# Side-chain substitutions in a nanobody directed at a Streptomyces LuxR-type protein

The target was an HTH luxR-type domain-containing protein from Streptomyces.

Target sequence: MGGCSPEAELTAREYQVLNHLGAGLTQRQVARRLEISPHTVDTYVKRIRKKIGPGNKAHLAQATFLQLL

Starting nanobody, numbered sequentially along the chain: QVQLQESGGGLVQAGGSLRLSCAASGSTSSIVATGWYRQAPGKEREFVAGILRGGKTAYADSVKGRFTISRDNDTVYLQMNSLKPEDTAVYYCAALVIRRGRTIRVYDYWGQGTQVTVSS

Backbone model:
């Protein structure tokens, strides 16, 4: 049946990064917007991937959408 | 809090076309990405195509050049051209949603599916 459950929990910074990337900003644009280095943005993306990436089969939509980043 | 309704499935001859629709309702501003998945009998559900809120798209290798995903407001479409019998499956719309409250959580929402049957 339809429904949902919590799949992963993000920190506030992880949310900001994911939200901006989902809105179409590049990693460099996210870095500029958040006033952090592009390397730091990449580190956040890696953390997000671990939380919602392919290692969790119940989260197919999440794992697939990370390929778009 | 997000509901997804698929439509547009049906029976079509090989080489034909179908256009699937996924209408989202509820807290749709929380959707970060929407995608199409499919499941044929005896197989695992697999990714077909996805679109981010900002418009970036991705496709499975098996459908590139034949399928196009697009979005108009809260409705996401999958234009399916040059259909093959192996495209026969139940097609599901799914949305990645972020909710903010005491914690920040990421959710998958799924529609109920629409059958696509491609006859030879």
């Amino acid at each position: 049946m339809g429904g949902c459950s919590p799949e992963a929990e993000l920190t506030a910074r992880e949310y900001q990064v994911l939200n901006h990337l989902g809105a179409g900003l590049t990693q460099r644009q996210v870095a500029r917007r958040l006033e952090i280095s592009p390397h730091t943005v990449d580190t956040y993306v890696k953390r997000i991937r671990k939380k919602i990436g392919p290692g969790n089969k119940a989260h197919l939509a999440q794992a697939t959408f990370l390929q778009l980043l | 809090q997000v509901q997804l309704q698929e439509s547009g499935g049906g029976l079509v001859q090989a080489g034909g076309s179908l256009r699937l629709s996924c209408a989202a309702s509820g807290s749709t501003s929380s959707i970060v990405a929407t995608g199409w998945y499919r499941q044929a009998p005896g197989k695992e559900r697999e990714f077909v195509a996805g679109i981010l809120r900002g418009g970036k798209t991705a496709y499975a290798d098996s459908v590139k050049g034949r399928f196009t995903i697009s979005r108009d407001n809260d409705t996401v479409y999958l234009q399916m051209n040059s259909l093959k019998p192996e495209d026969t499956a139940v097609y599901y719309c799914a949305a990645l949603v972020i909710r903010r409250g005491r914690t920040i959580r990421v959710y998958d929402y799924w529609g109920q599916g629409t059958q696509v049957t491609v006859s030879s």

All structures were computer models, and every effect on binding was predicted from them rather than measured.

## 1. V32I, V106I and D108T

With V32I, V106I and D108T, predicted target engagement improved over the starting design. In CDR1, Ile32 packed against target Leu18, which valine had only grazed. In CDR3, Ile106 traded target Leu10 for Glu7, Ala8 and Ile52, adding a backbone hydrogen bond with Glu7. Thr108 left target Ala61 and Gln62 and hydrogen-bonded to Ser5, Glu7 and Ala63. Removing an acid near that glutamate may have helped, although no substitution was isolated. This variant became the incumbent.

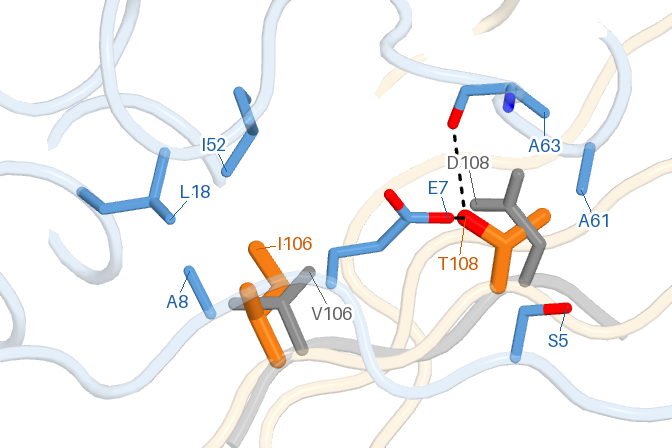
V106I and D108T near target Ser5, Glu7, Ala8, Ile52 and Ala63, with old side chains gray, new ones orange and target residues blue. The close-ups each come from a single predicted structure, whose polar contacts are dashed; some don't hold up in repeat predictions, and the text doesn't count them.

## 2. I98Y, I106V and T108I

With I98Y, I106V and T108I, the binder was expected to bind less avidly than the incumbent. Tyr98 kept target Tyr15 but lost Leu18, and Val106 returned to target Leu10 at the expense of Ile52. Ile108 packed against target Glu7 and Phe65 but made none of the threonine's hydrogen bonds. Any of these losses could have contributed.

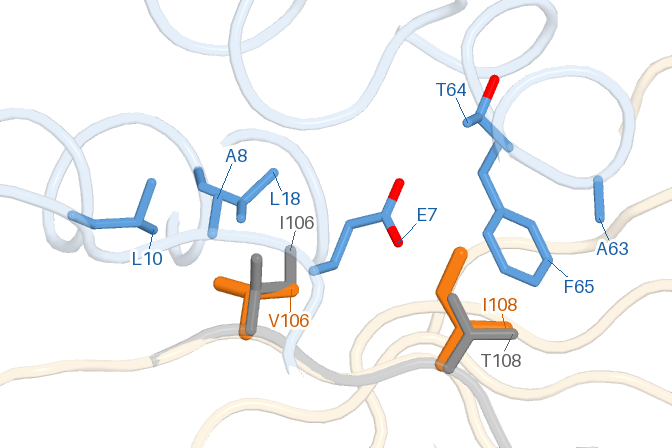
I106V and T108I beside target Glu7, Ala8, Leu10 and Phe65.

## 3. Y107A

For Y107A, predicted binding went up, and the substitution was carried forward. Tyr107 had rested on target Cys4 and Pro6, whereas alanine lay against Glu7. That glutamate lost its hydrogen bonds to binder Ile106 and Thr108 but gained salt bridges with Arg99 and Arg105, while binder Leu96 reached target Ile52. Removing the ring probably let CDR3 settle differently against the target's N-terminal segment.

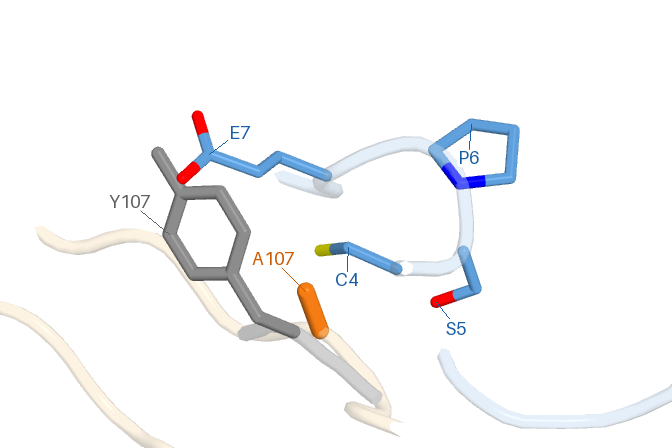
Y107A alongside target Cys4, Ser5, Pro6 and Glu7.

## 4. R105K

Were R105K adopted, the models suggested, the target would be held about equally tightly. Both side chains lay across target Glu7 and Glu9, with the salt bridge moving from the former to the latter. Either cation apparently suited this acidic stretch, and the incumbent was retained.

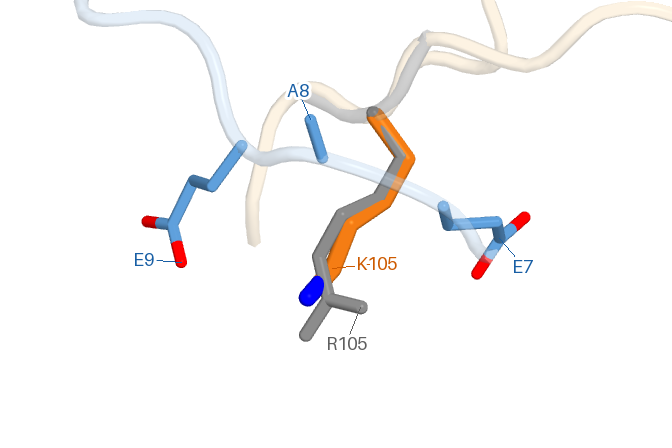
R105K with target Glu7, Ala8 and Glu9.

## 5. T34K, R53H and I106Y

The binder with T34K, R53H and I106Y was predicted to underperform the incumbent. Position 34 remained marginal to target Phe65. In CDR2, His53 contacted target Gly22 and Ala23 but lost the arginine's hydrogen bonds to Asn19. Tyr106 added contacts with target Glu9 and Lys51, while binder Leu96 lost target Ile52. The missing Asn19 bonds and crowding by the ring were both plausible costs.

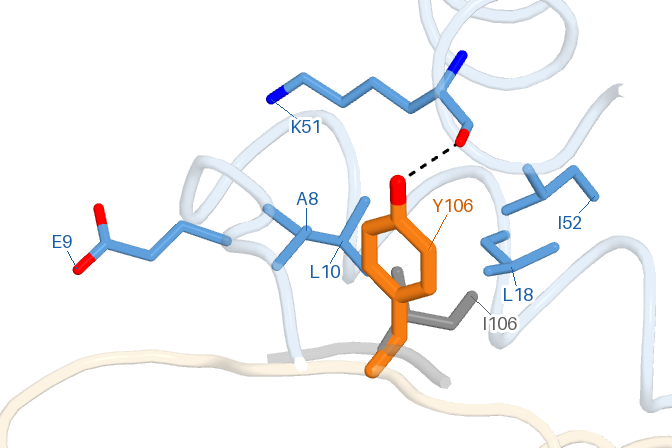
I106Y among target Ala8, Glu9, Leu10, Lys51 and Ile52.

## 6. G50A, L52I and A107M

The variant carrying G50A, L52I and A107M was compared with the incumbent, and its modelled binding was judged worse. In CDR2, Ala50 still scarcely reached target Leu68, and the new isoleucine retained Gly22 and Leu68. Met107 added target Cys4. Elsewhere, binder Ile32, Leu96 and Arg105 each lost a packing contact, suggesting a subtly disturbed fit.

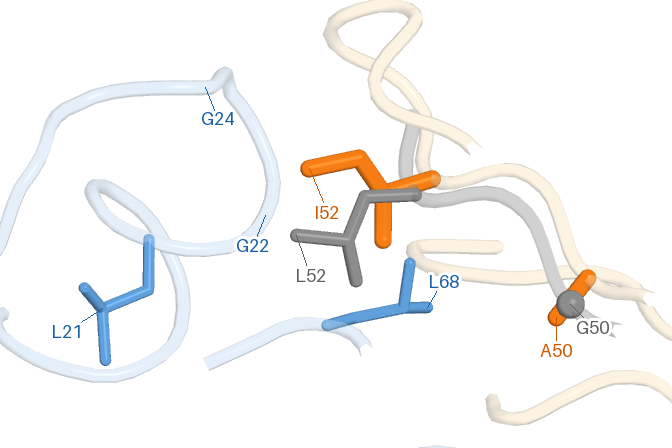
L52I and G50A near target Gly22 and Leu68.

## 7. G54N, I98L and R105P

The predicted effect of G54N, I98L and R105P was a large reduction in engagement. No reliable pose emerged, so new contacts could not be assigned. Previously, Gly54 had made a backbone hydrogen bond with target Gly22, Ile98 had packed against Tyr15 and Leu18, and Arg105 had paired with Glu7. Proline might have distorted the CDR3 backbone, and asparagine might have strained a conformation suited to glycine.

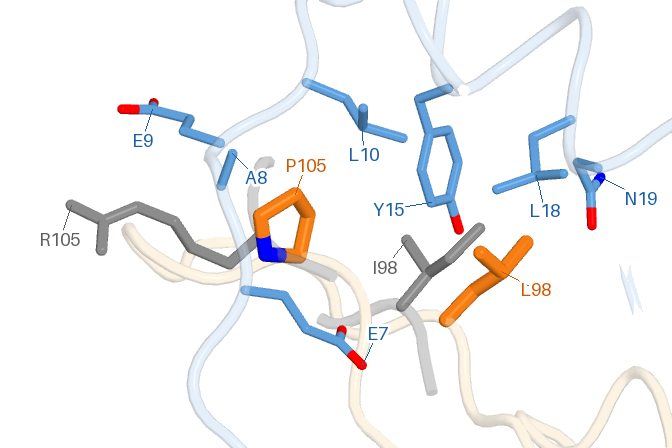
R105P and I98L with target Glu7, Glu9, Tyr15 and Leu18.

## 8. I104V, I106K and T108A

With I104V, I106K and T108A, the binder was expected to bind far less avidly. The original residues had made backbone hydrogen bonds with target Leu10, Ala8 and Ser5, respectively. All were lost in a different pose, where Val104 skimmed target Gln16 and His20, Lys106 hydrogen-bonded to Gln67, and Ala108 met Leu68. Placing a charge at the hydrophobic site of position 106 was a plausible, though unisolated, cause.

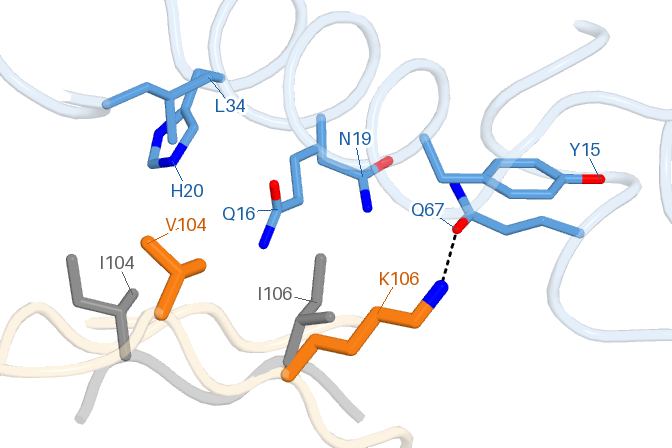
I106K and I104V near target Gln16, His20 and Gln67, with the old binder laid onto the new pose.

## 9. R102A

For R102A, predicted binding stayed essentially level. Neither residue made a persistent target contact from this CDR3 position, so the charge appeared dispensable. The incumbent kept its arginine.

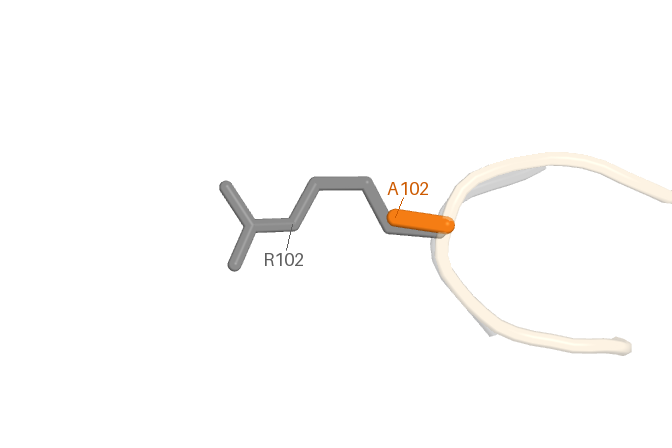
R102A, with no target residue close enough to be drawn.

## 10. A94L, L96M and R100W

Should A94L, L96M and R100W be adopted, a weaker hold on the target was predicted. Leu94 lost the alanine's contact with target Phe65, and Met96 kept Phe65 but lost Ile52. Trp100 packed against target Tyr15, as arginine had, and binder Thr108 lost a hydrogen bond to Ser5. The new side chains at the base of CDR3 may have fitted less closely despite remaining hydrophobic.

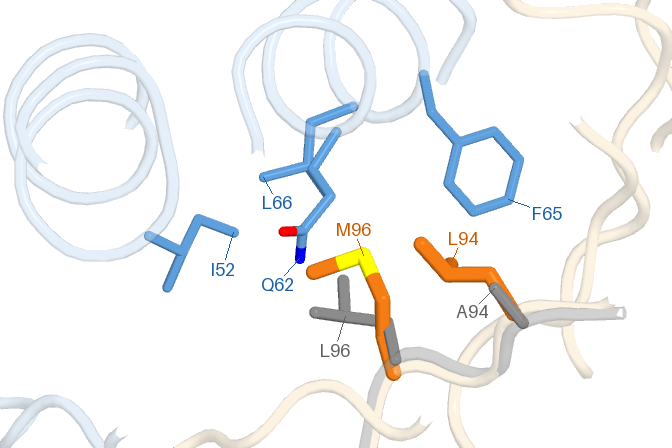
L96M and A94L near target Ile52 and Phe65.

## 11. G35V, G50F and I104L

The binder with G35V, G50F and I104L fell short of the incumbent in predicted binding. Val35 and Phe50 both packed against target Phe65, and Phe50 also against Leu68 and Leu69, where the glycines had offered little. However, binder Lys56 lost its hydrogen bond to Leu68. Leu104 kept the backbone bond with target Leu10 but no longer packed against it. The added bulk may have displaced more useful interactions.

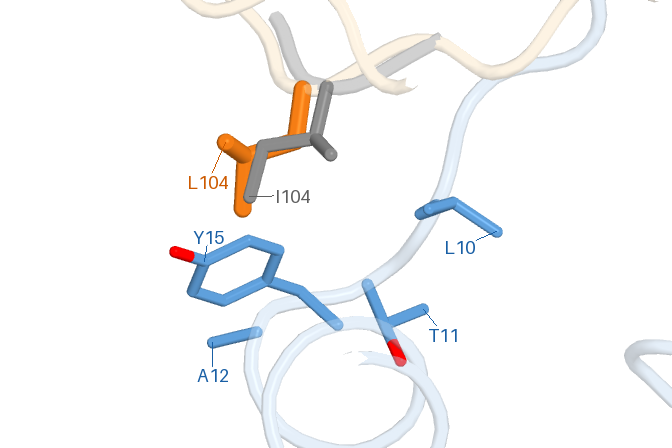
I104L beside target Leu10, Ala12 and Tyr15.

## 12. I51F, I104F and Y109M

The variant with I51F, I104F and Y109M was judged worse than the incumbent in computed binding. Position 51 remained peripheral to target Leu68, and Met109 preserved the contact with Cys4. Phe104 kept its backbone bond and its contact with target Tyr15, but exchanged packing on Leu10 for Ala12. Binder Ile32 and Arg53 also lost interactions with target Gly22, so the cost may have been spread across several loops.

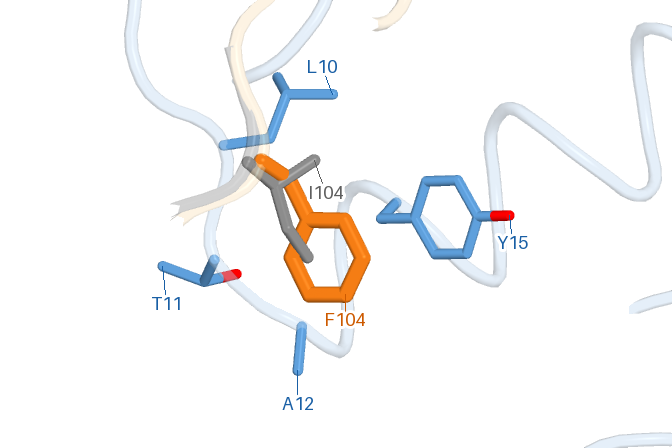
I104F with target Leu10, Ala12 and Tyr15.

## 13. T34E

Under T34E, predicted engagement was comparable to that of the incumbent, which was retained. Like threonine, glutamate only brushed target Phe65, so this CDR1 side chain probably contributed little directly.

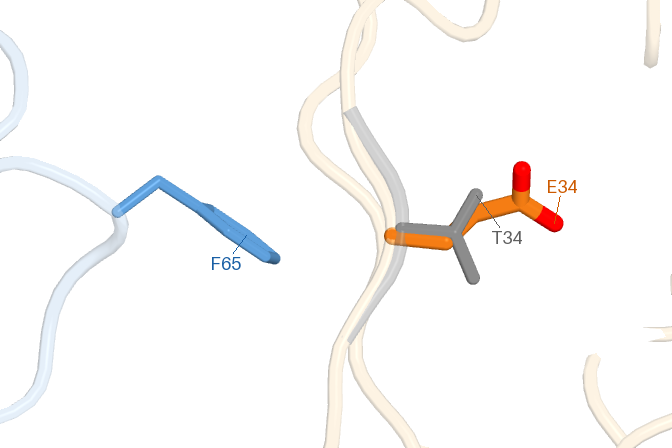
T34E near target Phe65.

## 14. G50K, R53S and L96V

With G50K, R53S and L96V, the models indicated less avid binding. Lys50 reached target Gln67 and Leu68, but binder Lys56 and Ala58 lost their contacts with Leu68. Ser53 bonded to target Gly22 without reaching Asn19, and Val96 retained Phe65 but not Ile52. Both shortened side chains seemed to lack the necessary reach.

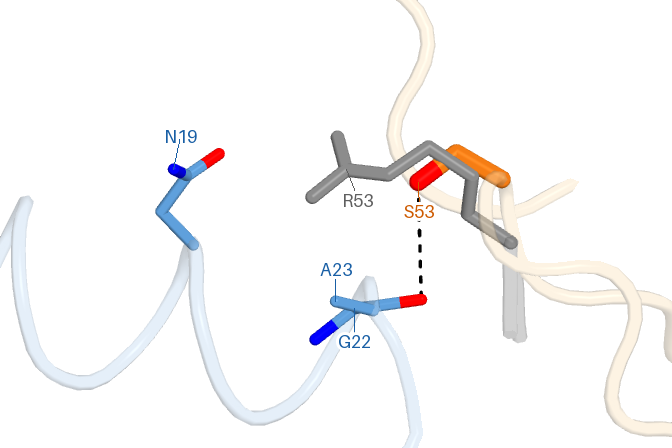
R53S beside target Asn19, Gly22 and Ala23.

## 15. T108R

For T108R, predicted binding changed little. Arginine preserved the bonds to target Ser5 and added others to the backbone of target Ile52, Gly53 and Leu68. The pose shifted, however, and binder Leu52 and Lys56 lost Leu68. Gains and losses apparently cancelled, and the incumbent stood.

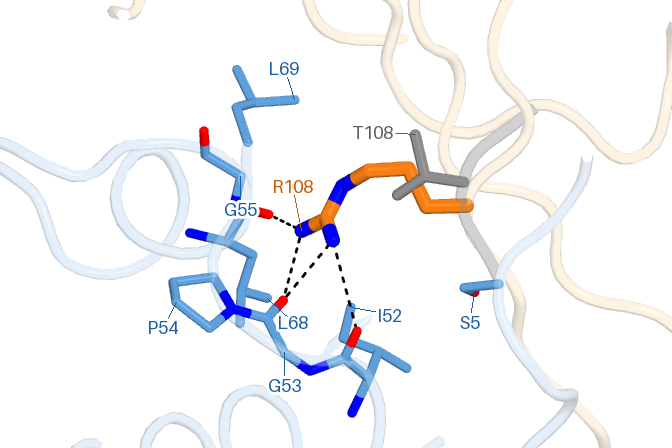
T108R with target Ser5, Ile52, Gly53 and Leu68.

## 16. S30G, T34K and R105K

Were S30G, T34K and R105K adopted, the target was predicted to be held more tightly, and this variant became the incumbent. Position 30 made no lasting contact before or after, and position 34 still only grazed target Phe65. Lys105 packed against target Glu7 and Glu9 without the arginine's salt bridge. The contacts did not explain the gain. Since R105K alone had been neutral, the CDR1 substitutions or the combination presumably mattered.

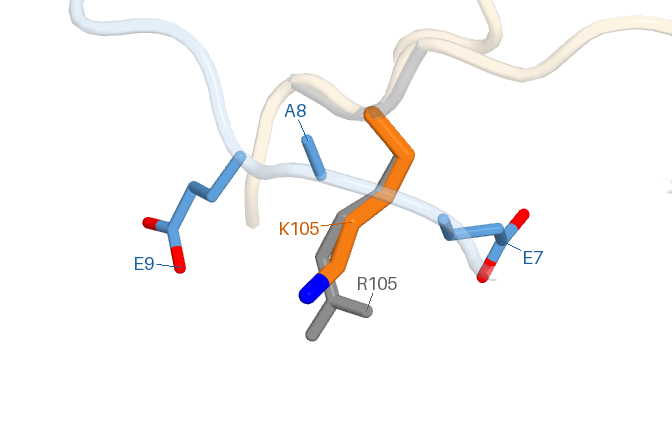
R105K next to target Glu7, Ala8 and Glu9.

## 17. A33Y, R53L and K105Y

The binder with A33Y, R53L and K105Y was predicted to underperform the incumbent by a wide margin. Tyr33 kept target Phe65 and added Thr64 and Leu68, while the binder's framework Tyr37 moved from Ala63 and Thr64 to Leu60 and Ala61. Leu53 could not hydrogen-bond to target Asn19, and Tyr105 lost both the positive charge and contact with Glu9. Crowding may have compounded these polar losses.

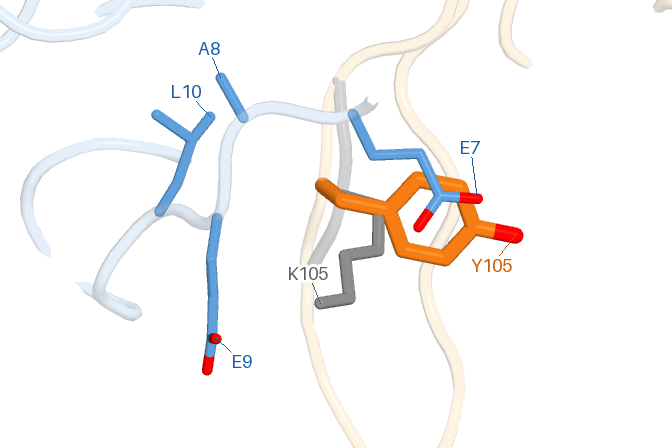
K105Y with target Glu7, Ala8, Glu9 and Leu10.

## 18. I106F

The I106F variant was assessed against the incumbent, and its predicted binding was worse. Phenylalanine kept the backbone bond with target Ala8 and packing on Ala8 and Leu10, but lost Ile52. Binder Arg100 also lost a hydrogen bond to target Tyr15, and Lys105 its contact with Glu9. This single substitution suggested that a branched aliphatic chain fitted the site better than a ring.

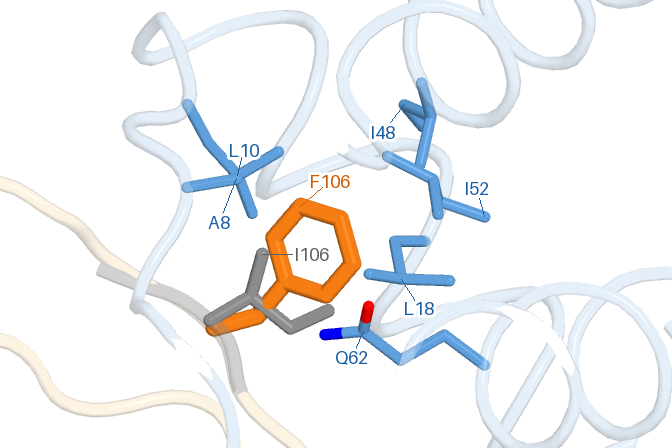
I106F among target Ala8, Leu10, Leu18 and Ile52.

## 19. G50L, L52K and L96Y

With G50L, L52K and L96Y, predicted engagement was greatly reduced. Leu50 reached target Phe65, and Lys52 kept Gly22 but exchanged Leu68 for Leu69. Tyr96 lost both target Ile52 and Phe65, and binder Tyr37 lost Ala63 and Thr64. Disruption of the hydrophobic packing around the target's C-terminal segment was a likely explanation.

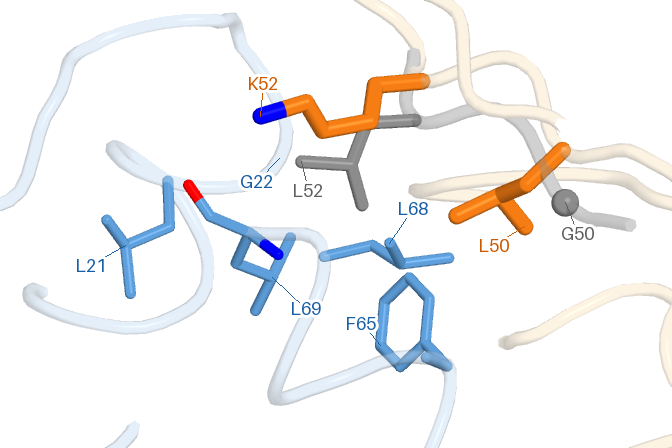
L52K and G50L near target Gly22, Phe65, Leu68 and Leu69.

## The resulting design and the target's preferences

The best design was variant 16, which carried S30G, V32I, T34K, R105K, V106I, Y107A and D108T. Its predicted binding was far better than that of the starting nanobody, and its interface was modelled with moderate confidence.

Final sequence: QVQLQESGGGLVQAGGSLRLSCAASGSTSGIIAKGWYRQAPGKEREFVAGILRGGKTAYADSVKGRFTISRDNDTVYLQMNSLKPEDTAVYYCAALVIRRGRTIKIATYWGQGTQVTVSS

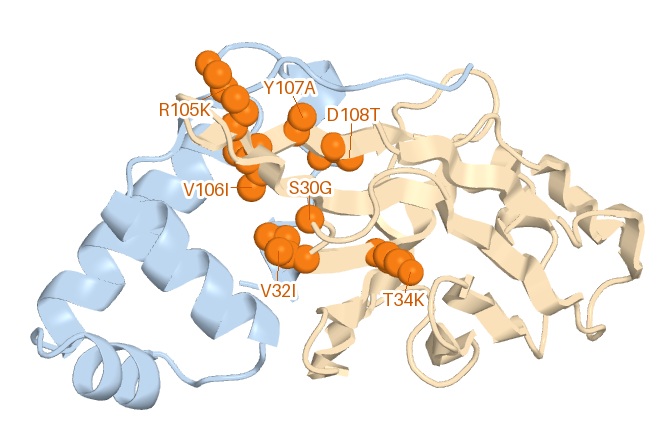
The whole final complex, with the target pale blue, the binder pale orange and side chains differing from the start as orange spheres.

The predictions favored a CDR3 laid along the target's N-terminal segment, with binder positions 104, 106 and 108 making backbone hydrogen bonds to Leu10, Ala8 and Ser5. Isoleucine suited 104 and 106, and a small residue suited 107. Position 108 accepted threonine or arginine, and 105 accepted either lysine or arginine beside target Glu7 and Glu9. Binder Arg99 supplied a salt bridge to Glu7.

Elsewhere, the models favored aliphatic packing: binder Ile32 on target Leu18, Ile98 on Tyr15 and Leu18, Leu96 on Ile52 and Phe65, and Leu52 on Gly22 and Leu68. Binder Arg53 and Gly54 provided hydrogen bonds at target Asn19 and Gly22, while framework Tyr37 lay against target Gln62 through Phe65. Binder positions 34 and 102 tolerated change.

The clearest features to avoid were aromatic rings at binder positions 106 and 107. Predicted binding also fell whenever Gly50 was enlarged, Arg53, Leu96 or Ile104 was replaced, or lysine entered position 52 or 106, although these substitutions were tested only in combinations. Overall, the predictions favored side chains that preserved backbone pairing and close packing over those that merely added contacts.